# Minibinder variants against a bacterial calcium-binding protein

Target, a bacterial calcium-binding protein: MPQLVHTPNSQLAGLFTMMEDNLRLPFETEIFGLKVTVERIDLTEGDEIVAVCKRSGKRQKVPILDLSLPSPPPEGAEWIAAYRYWRRGLQ

Starting minibinder, 88 residues: MSTLTILLARLLAMILGAVIPKLARRLGISPTTREQVQLVRLFARNFRKKFGRKPTEESPEMVKRAKELKGDDDVLDEIIEEYKKETA

This is the structural model for those sequences.
């Protein structure tokens, strides 16, 4: 029996934790030209990292990779890029 | 941000995620993704205790230290005890 098994879930958990730890939140961005505040990130049961976005007192979860980042990007945005590359490597 | 920085961040995340199977086996659990995140959080906390900063991106030294800590049974045992306290 192997003593250590590397799985995509373990890699995802590591990426999420580094993103959560290093991404400066909250930050503002736009979705379809509408200003939203990204308040936090979360990890879904479908193994996807989502941004919890707020506008006008309402919250919705948006896949983090679908967000446009502000210019300049928030501190820690490199972990979003790392997640994007990791996801592409799974295809 | 540079391509090298992105690759180092990805490598570090992969090393941190590899600690989870070791911890899960010692705990005797099949952790959910949320439980795996908690274990990685505890690993990062203990990394900071030992090296004075979190296992952040950017440097080969941080990757080396993360690998060192992943193999440190005393730290892994401490993470197990902290996890049990937090989930009791």
């Amino acid at each position: 029996m192997p003593q250590l098994v590397h799985t995509p879930n373990s890699q995802l958990a590591g990426l999420f934790t580094m993103m959560e730890d290093n991404l400066r939140l909250p930050f503002e961005t736009e979705i379809f030209g509408l200003k939203v505040t990204v308040e936090r990130i979360d990890l879904t049961e479908g193994d996807e990292i989502v941004a919890v976005c707020k506008r006008s007192g309402k919250r919705q979860k948006v896949p983090i990779l679908d967000l446009s980042l502000p210019s300049p990007p928030p501190e820690g945005a490199e972990w979003i890029a790392a997640y994007r590359y990791w996801r592409r490597g799974l295809q | 941000m540079s391509t090298l920085t992105i690759l180092l961040a990805r490598l570090l995340a992969m090393i941190l995620g590899a600690v989870i199977p070791k911890l899960a086996r010692r705990l005797g659990i099949s952790p959910t993704t949320r439980e795996q995140v908690q274990l990685v959080r505890l690993f990062a906390r203990n990394f900071r205790k030992k090296f004075g900063r979190k296992p952040t991106e950017e440097s080969p030294e941080m990757v080396k230290r993360a690998k060192e800590l992943k193999g440190d049974d005393d730290v892994l045992d401490e993470i197990i005890e902290e996890y049990k306290k937090e989930t009791a």

The site was mostly helical. The binder's first helix lay against target L15, M18, W79, Y85 and W86, its second helix met target A13, F16, T17 and E20, and a binder loop approached target N22 and E78.

All structures and binding outcomes here were computed, not measured. Each candidate was made from, and compared with, the best design so far, called the incumbent.

## 1. L16->V

In simulations of the complex, the L16->V variant bound about as favorably as the starting design, which remained the incumbent. Leucine and the shorter valine both rested against target M18 from the first helix, so the extra carbon appeared dispensable in this setting.

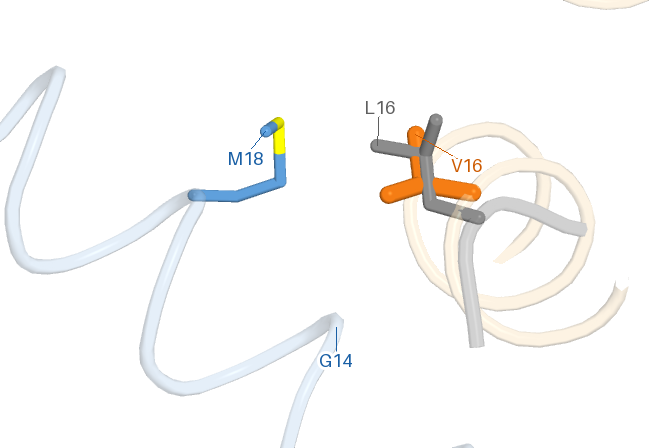
Binder L16->V beside target G14 and M18, with the old side chain gray, the new one orange and target residues blue. These views use one predicted model apiece and draw its polar contacts as dashes; the text follows the consensus of the predictions, so the two can differ.

## 2. L12->I

L12->I pushed predicted binding upward and was carried forward. Leucine in this first-helix position had touched target W79, while isoleucine touched both W79 and M18. Its different branching probably fitted better between these hydrophobic side chains, although binder A18 lost its contact with target H6.

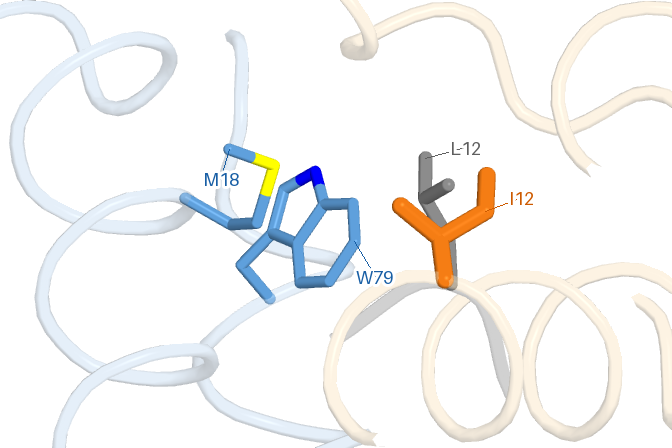
Binder L12->I with target M18 and W79.

## 3. T33->K

Grafting T33->K onto the incumbent loosened its predicted grip on the target. Threonine, in the second helix, had formed a hydrogen bond with target D47. Lysine might seem a natural partner for an aspartate, but may have been too long for that spacing. The variant could not be placed reliably, leaving the cause uncertain.

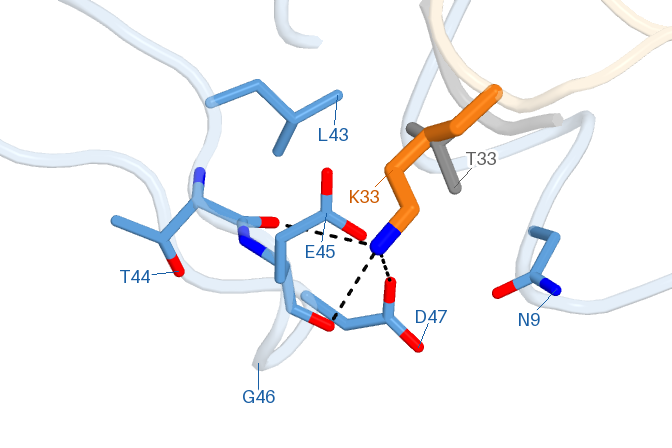
Binder T33->K near target N9 and the stretch from L43 to D47.

## 4. V37->W

Our model estimated that V37->W greatly diminished binding. Valine had nestled against target A13 and F16 from the second helix, and no dependable arrangement emerged with tryptophan. Its large ring system probably could not fit where the helices came close.

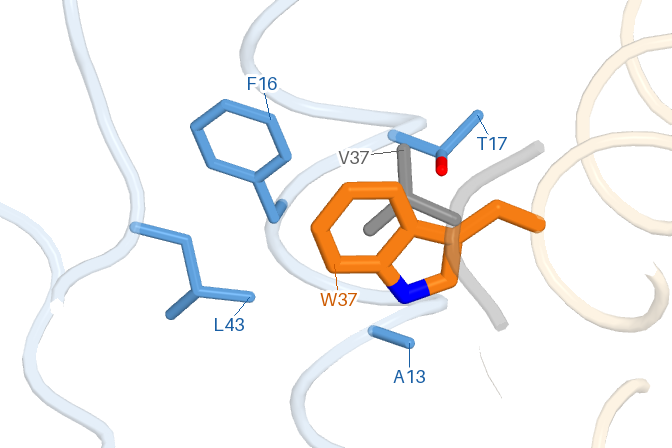
Binder V37->W among target A13, F16, T17 and L43.

## 5. R34->E

Variant R34->E was predicted to lower affinity. This second-helix arginine had made a salt bridge with target D42 and a hydrogen bond to the backbone of target L43. The new geometry was uncertain, but glutamate would be expected to forfeit both interactions and bring a negative charge near the aspartate.

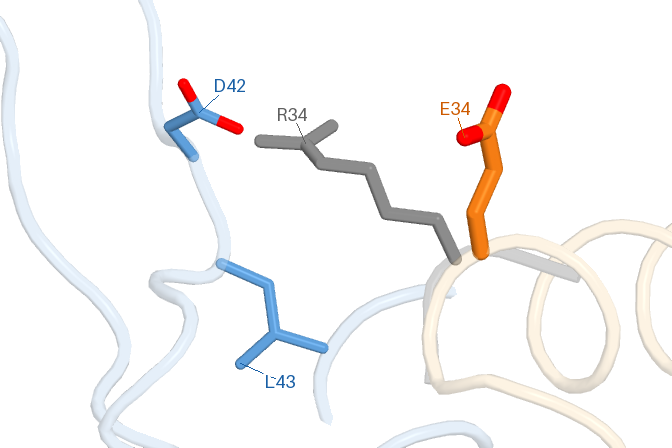
Binder R34->E with target D42 and L43.

## 6. L16->P

The computed outcome of L16->P was a much less stable complex. Leucine had leaned on target M18, whereas the proline variant had no trustworthy placement. Proline lacks the backbone amide hydrogen that a helix uses, so distortion of the first helix was a likely cause, particularly as valine had been tolerated.

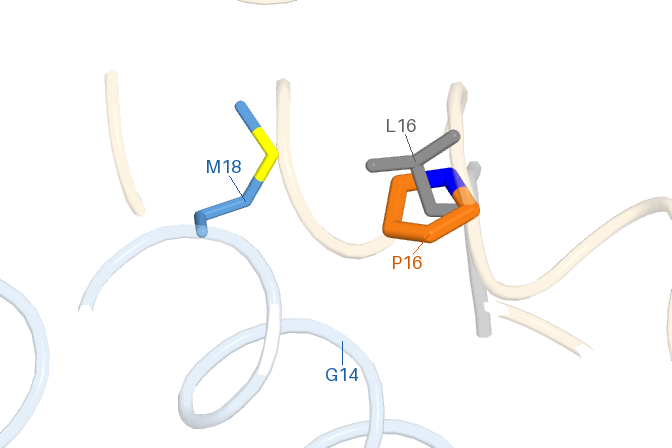
Binder L16->P beside target G14 and M18.

## 7. Q36->I

In simulations, the Q36->I variant bound far less favorably than the incumbent. From the second helix, glutamine had touched target N9 and formed a hydrogen bond to the backbone of target S10. An isoleucine side chain cannot make that bond, which plausibly explained the loss, though its own contacts could not be established.

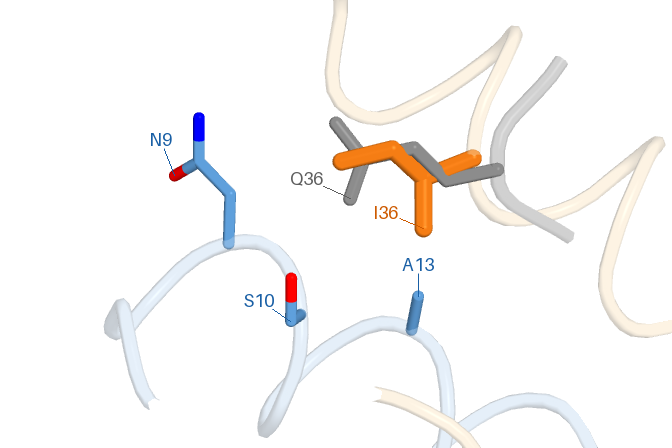
Binder Q36->I near target N9, S10 and A13.

## 8. R34->Y

R34->Y pushed predicted binding sharply downward and left the binder's position unresolved. Tyrosine could not reproduce arginine's salt bridge with target D42, and its rigid ring may have missed the backbone of target L43. Together with the glutamate result, this suggested a need for arginine's positive charge and reach.

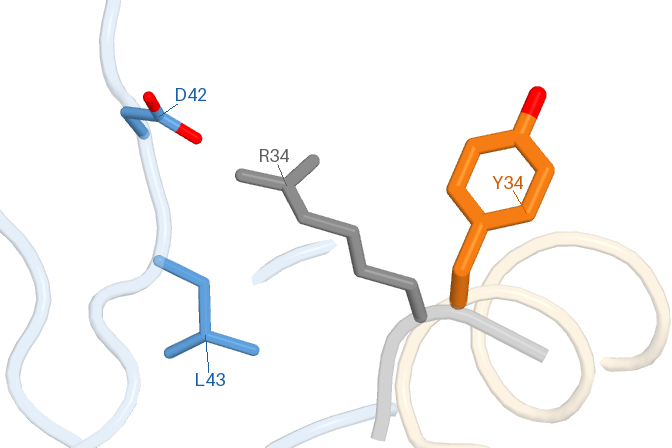
Binder R34->Y with target D42 and L43.

## 9. E58->I

Grafting E58->I onto the incumbent left its modelled grip about the same, and the replacement was not kept. The loop glutamate had touched target E78 and W79, hydrogen bonding to the tryptophan while sitting near the like charge of E78. Isoleucine still touched both. Relief from repulsion may have offset the lost hydrogen bond.

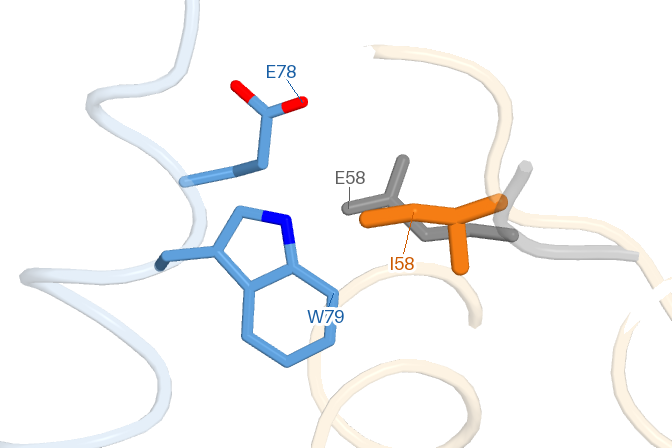
Binder E58->I beside target E78 and W79.

## 10. V37->S

Our model estimated that V37->S diminished binding, and it gave no reliable structure for the complex. Small, polar serine probably could not replace valine's hydrophobic contact with target A13 and F16. With tryptophan also disfavored, the position appeared to suit a compact nonpolar side chain.

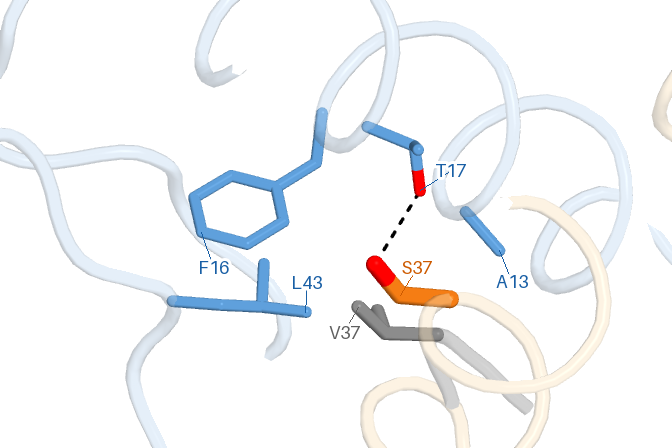
Binder V37->S among target A13, F16, T17 and L43.

## 11. M1->W

Variant M1->W was predicted to roughly preserve affinity, so the incumbent stayed. The binder's terminal methionine had touched target E78 and A81, and tryptophan reached P73 and A77 as well. Binder R10 also gained contact with target A82, and binder T33 with target L43. The contacts did not explain why this wider footprint brought no benefit.

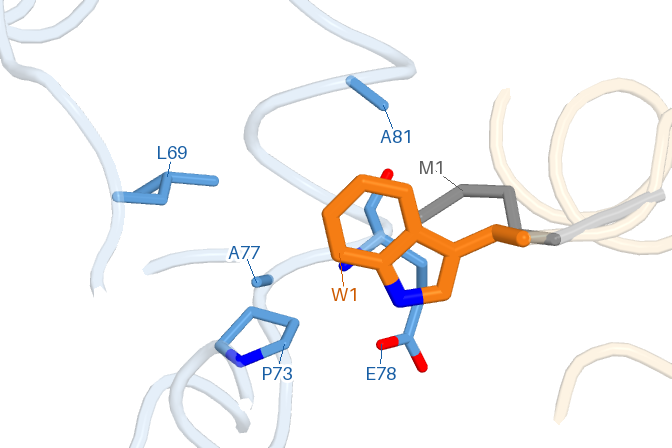
Binder M1->W near target L69, P73, A77, E78 and A81.

## 12. R10->Y

The computed outcome of R10->Y was a much more stable complex, and this candidate became the incumbent. In the previous incumbent, the first-helix arginine lay against target Y85, whereas tyrosine engaged both Y85 and W86. An aromatic ring probably suited this aromatic patch better than a flexible, charged chain.

Neighboring contacts shifted too and may have contributed. Binder L7 met target Y85 as binder I6 left it, and binder M14 gained contact with target L15 and W86.

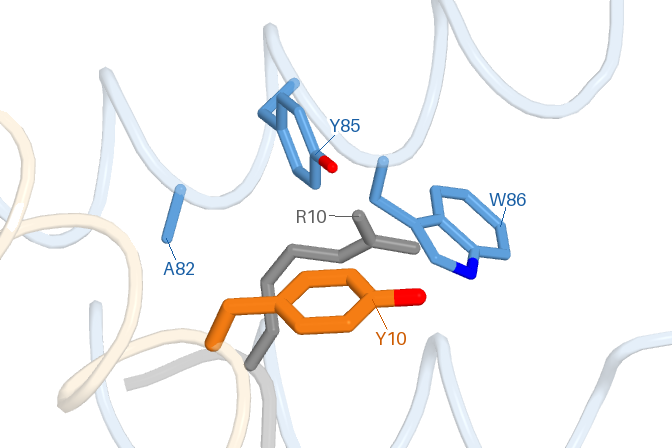
Binder R10->Y with target A82, Y85 and W86.

## 13. A13->Q

In simulations, the binder's A13->Q variant bound far less favorably than the incumbent. Glutamine kept alanine's contact with target L15 and added a hydrogen bond to the backbone of target Q11. However, its first-helix neighbor M14 lost contact with target Q11, L15 and W86. The longer side chain apparently disturbed close packing worth more than the new bond.

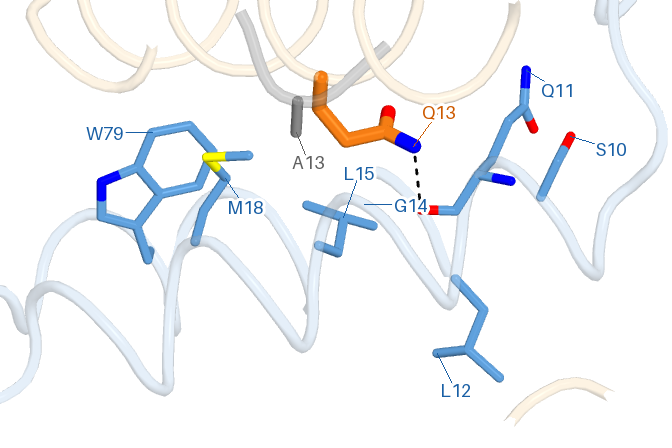
Binder A13->Q among target residues including Q11, L15, M18 and W79.

## 14. L16->V

L16->V, now made in a binder carrying I12 and Y10, pushed predicted binding strongly upward and was kept. Both side chains again touched target M18, so the contacts did not explain the gain. Since the same replacement had been neutral in candidate 1, the intervening replacements may have seated the first helix in a way that favored a shorter side chain.

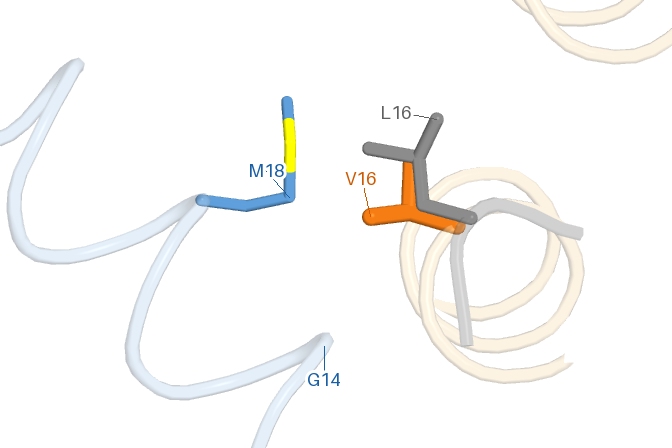
Binder L16->V beside target G14 and M18.

## 15. E57->A

Grafting E57->A onto the incumbent improved its predicted grip, and the replacement was carried forward. The loop glutamate had no consistent partner on the target, while alanine settled against target W79. Binder A9 gained contact with target E78, binder I12 regained target M18, and binder K54 formed a hydrogen bond to the backbone of target D21. Removing bulk and negative charge may have let the loop sit closer to this acidic region.

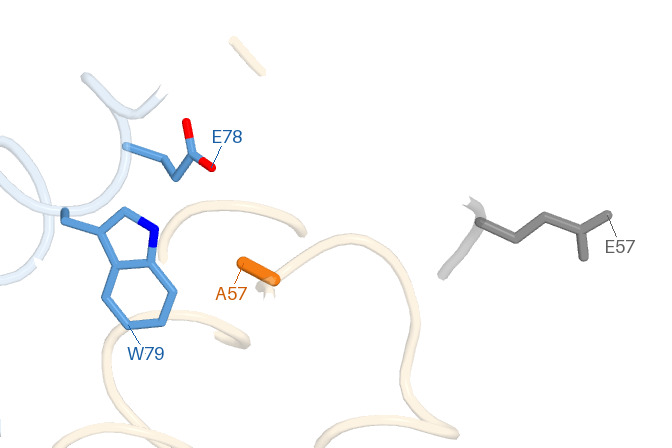
Binder E57->A near target E78 and W79, with the old binder laid onto the new pose.

## 16. K54->H

Our model estimated that K54->H left binding essentially unchanged, and lysine was retained. In the binder loop, lysine's hydrogen bond to the backbone of target D21 gave way to one from histidine to target N22. The two polar contacts appeared to be of similar value.

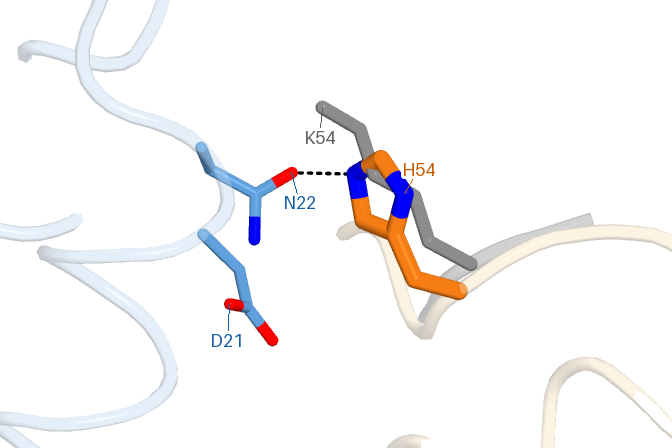
Binder K54->H with target D21 and N22.

## The best design and what the target favored

The best design was candidate 15, which combined R10->Y, L12->I, L16->V and E57->A. It was predicted to bind far better than the start, with a confidently modelled interface.

Final sequence: MSTLTILLAYLIAMIVGAVIPKLARRLGISPTTREQVQLVRLFARNFRKKFGRKPTAESPEMVKRAKELKGDDDVLDEIIEEYKKETA

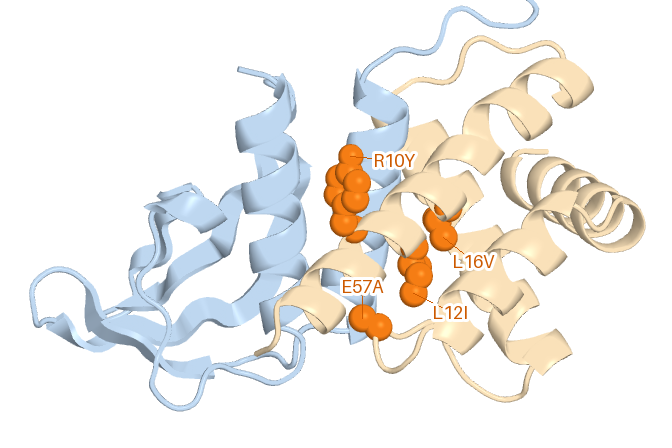
The whole final complex, with the target pale blue, the binder pale orange and side chains that differ from the start as orange spheres.

Along the binder's first helix, the predictions favored a closely fitted hydrophobic face: aromatic Y10 against target Y85 and W86, branched I12 between target M18 and W79, and small A13 beside target L15, apparently leaving binder M14 room to pack. Valine was favored at binder position 16, against target M18, only in the later background.

On the second helix, they favored compact, nonpolar V37 against target A13 and F16, along with polar T33 and Q36 and positive R34, although R34 was not among the final contacts. Binder R41 held a salt bridge with target E20 but was never varied. In the binder loop, they favored small, uncharged A57 against target W79, while positions 54 and 58, like terminal position 1, tolerated the replacements tried.

The predictions argued against proline within the first helix, added bulk at binder positions 13 and 37, serine at 37, lysine at 33, and giving up the polar interactions at 34 and 36. Extra contacts alone did not ensure better predicted binding, which seemed to depend more on how each side chain fitted with its neighbors.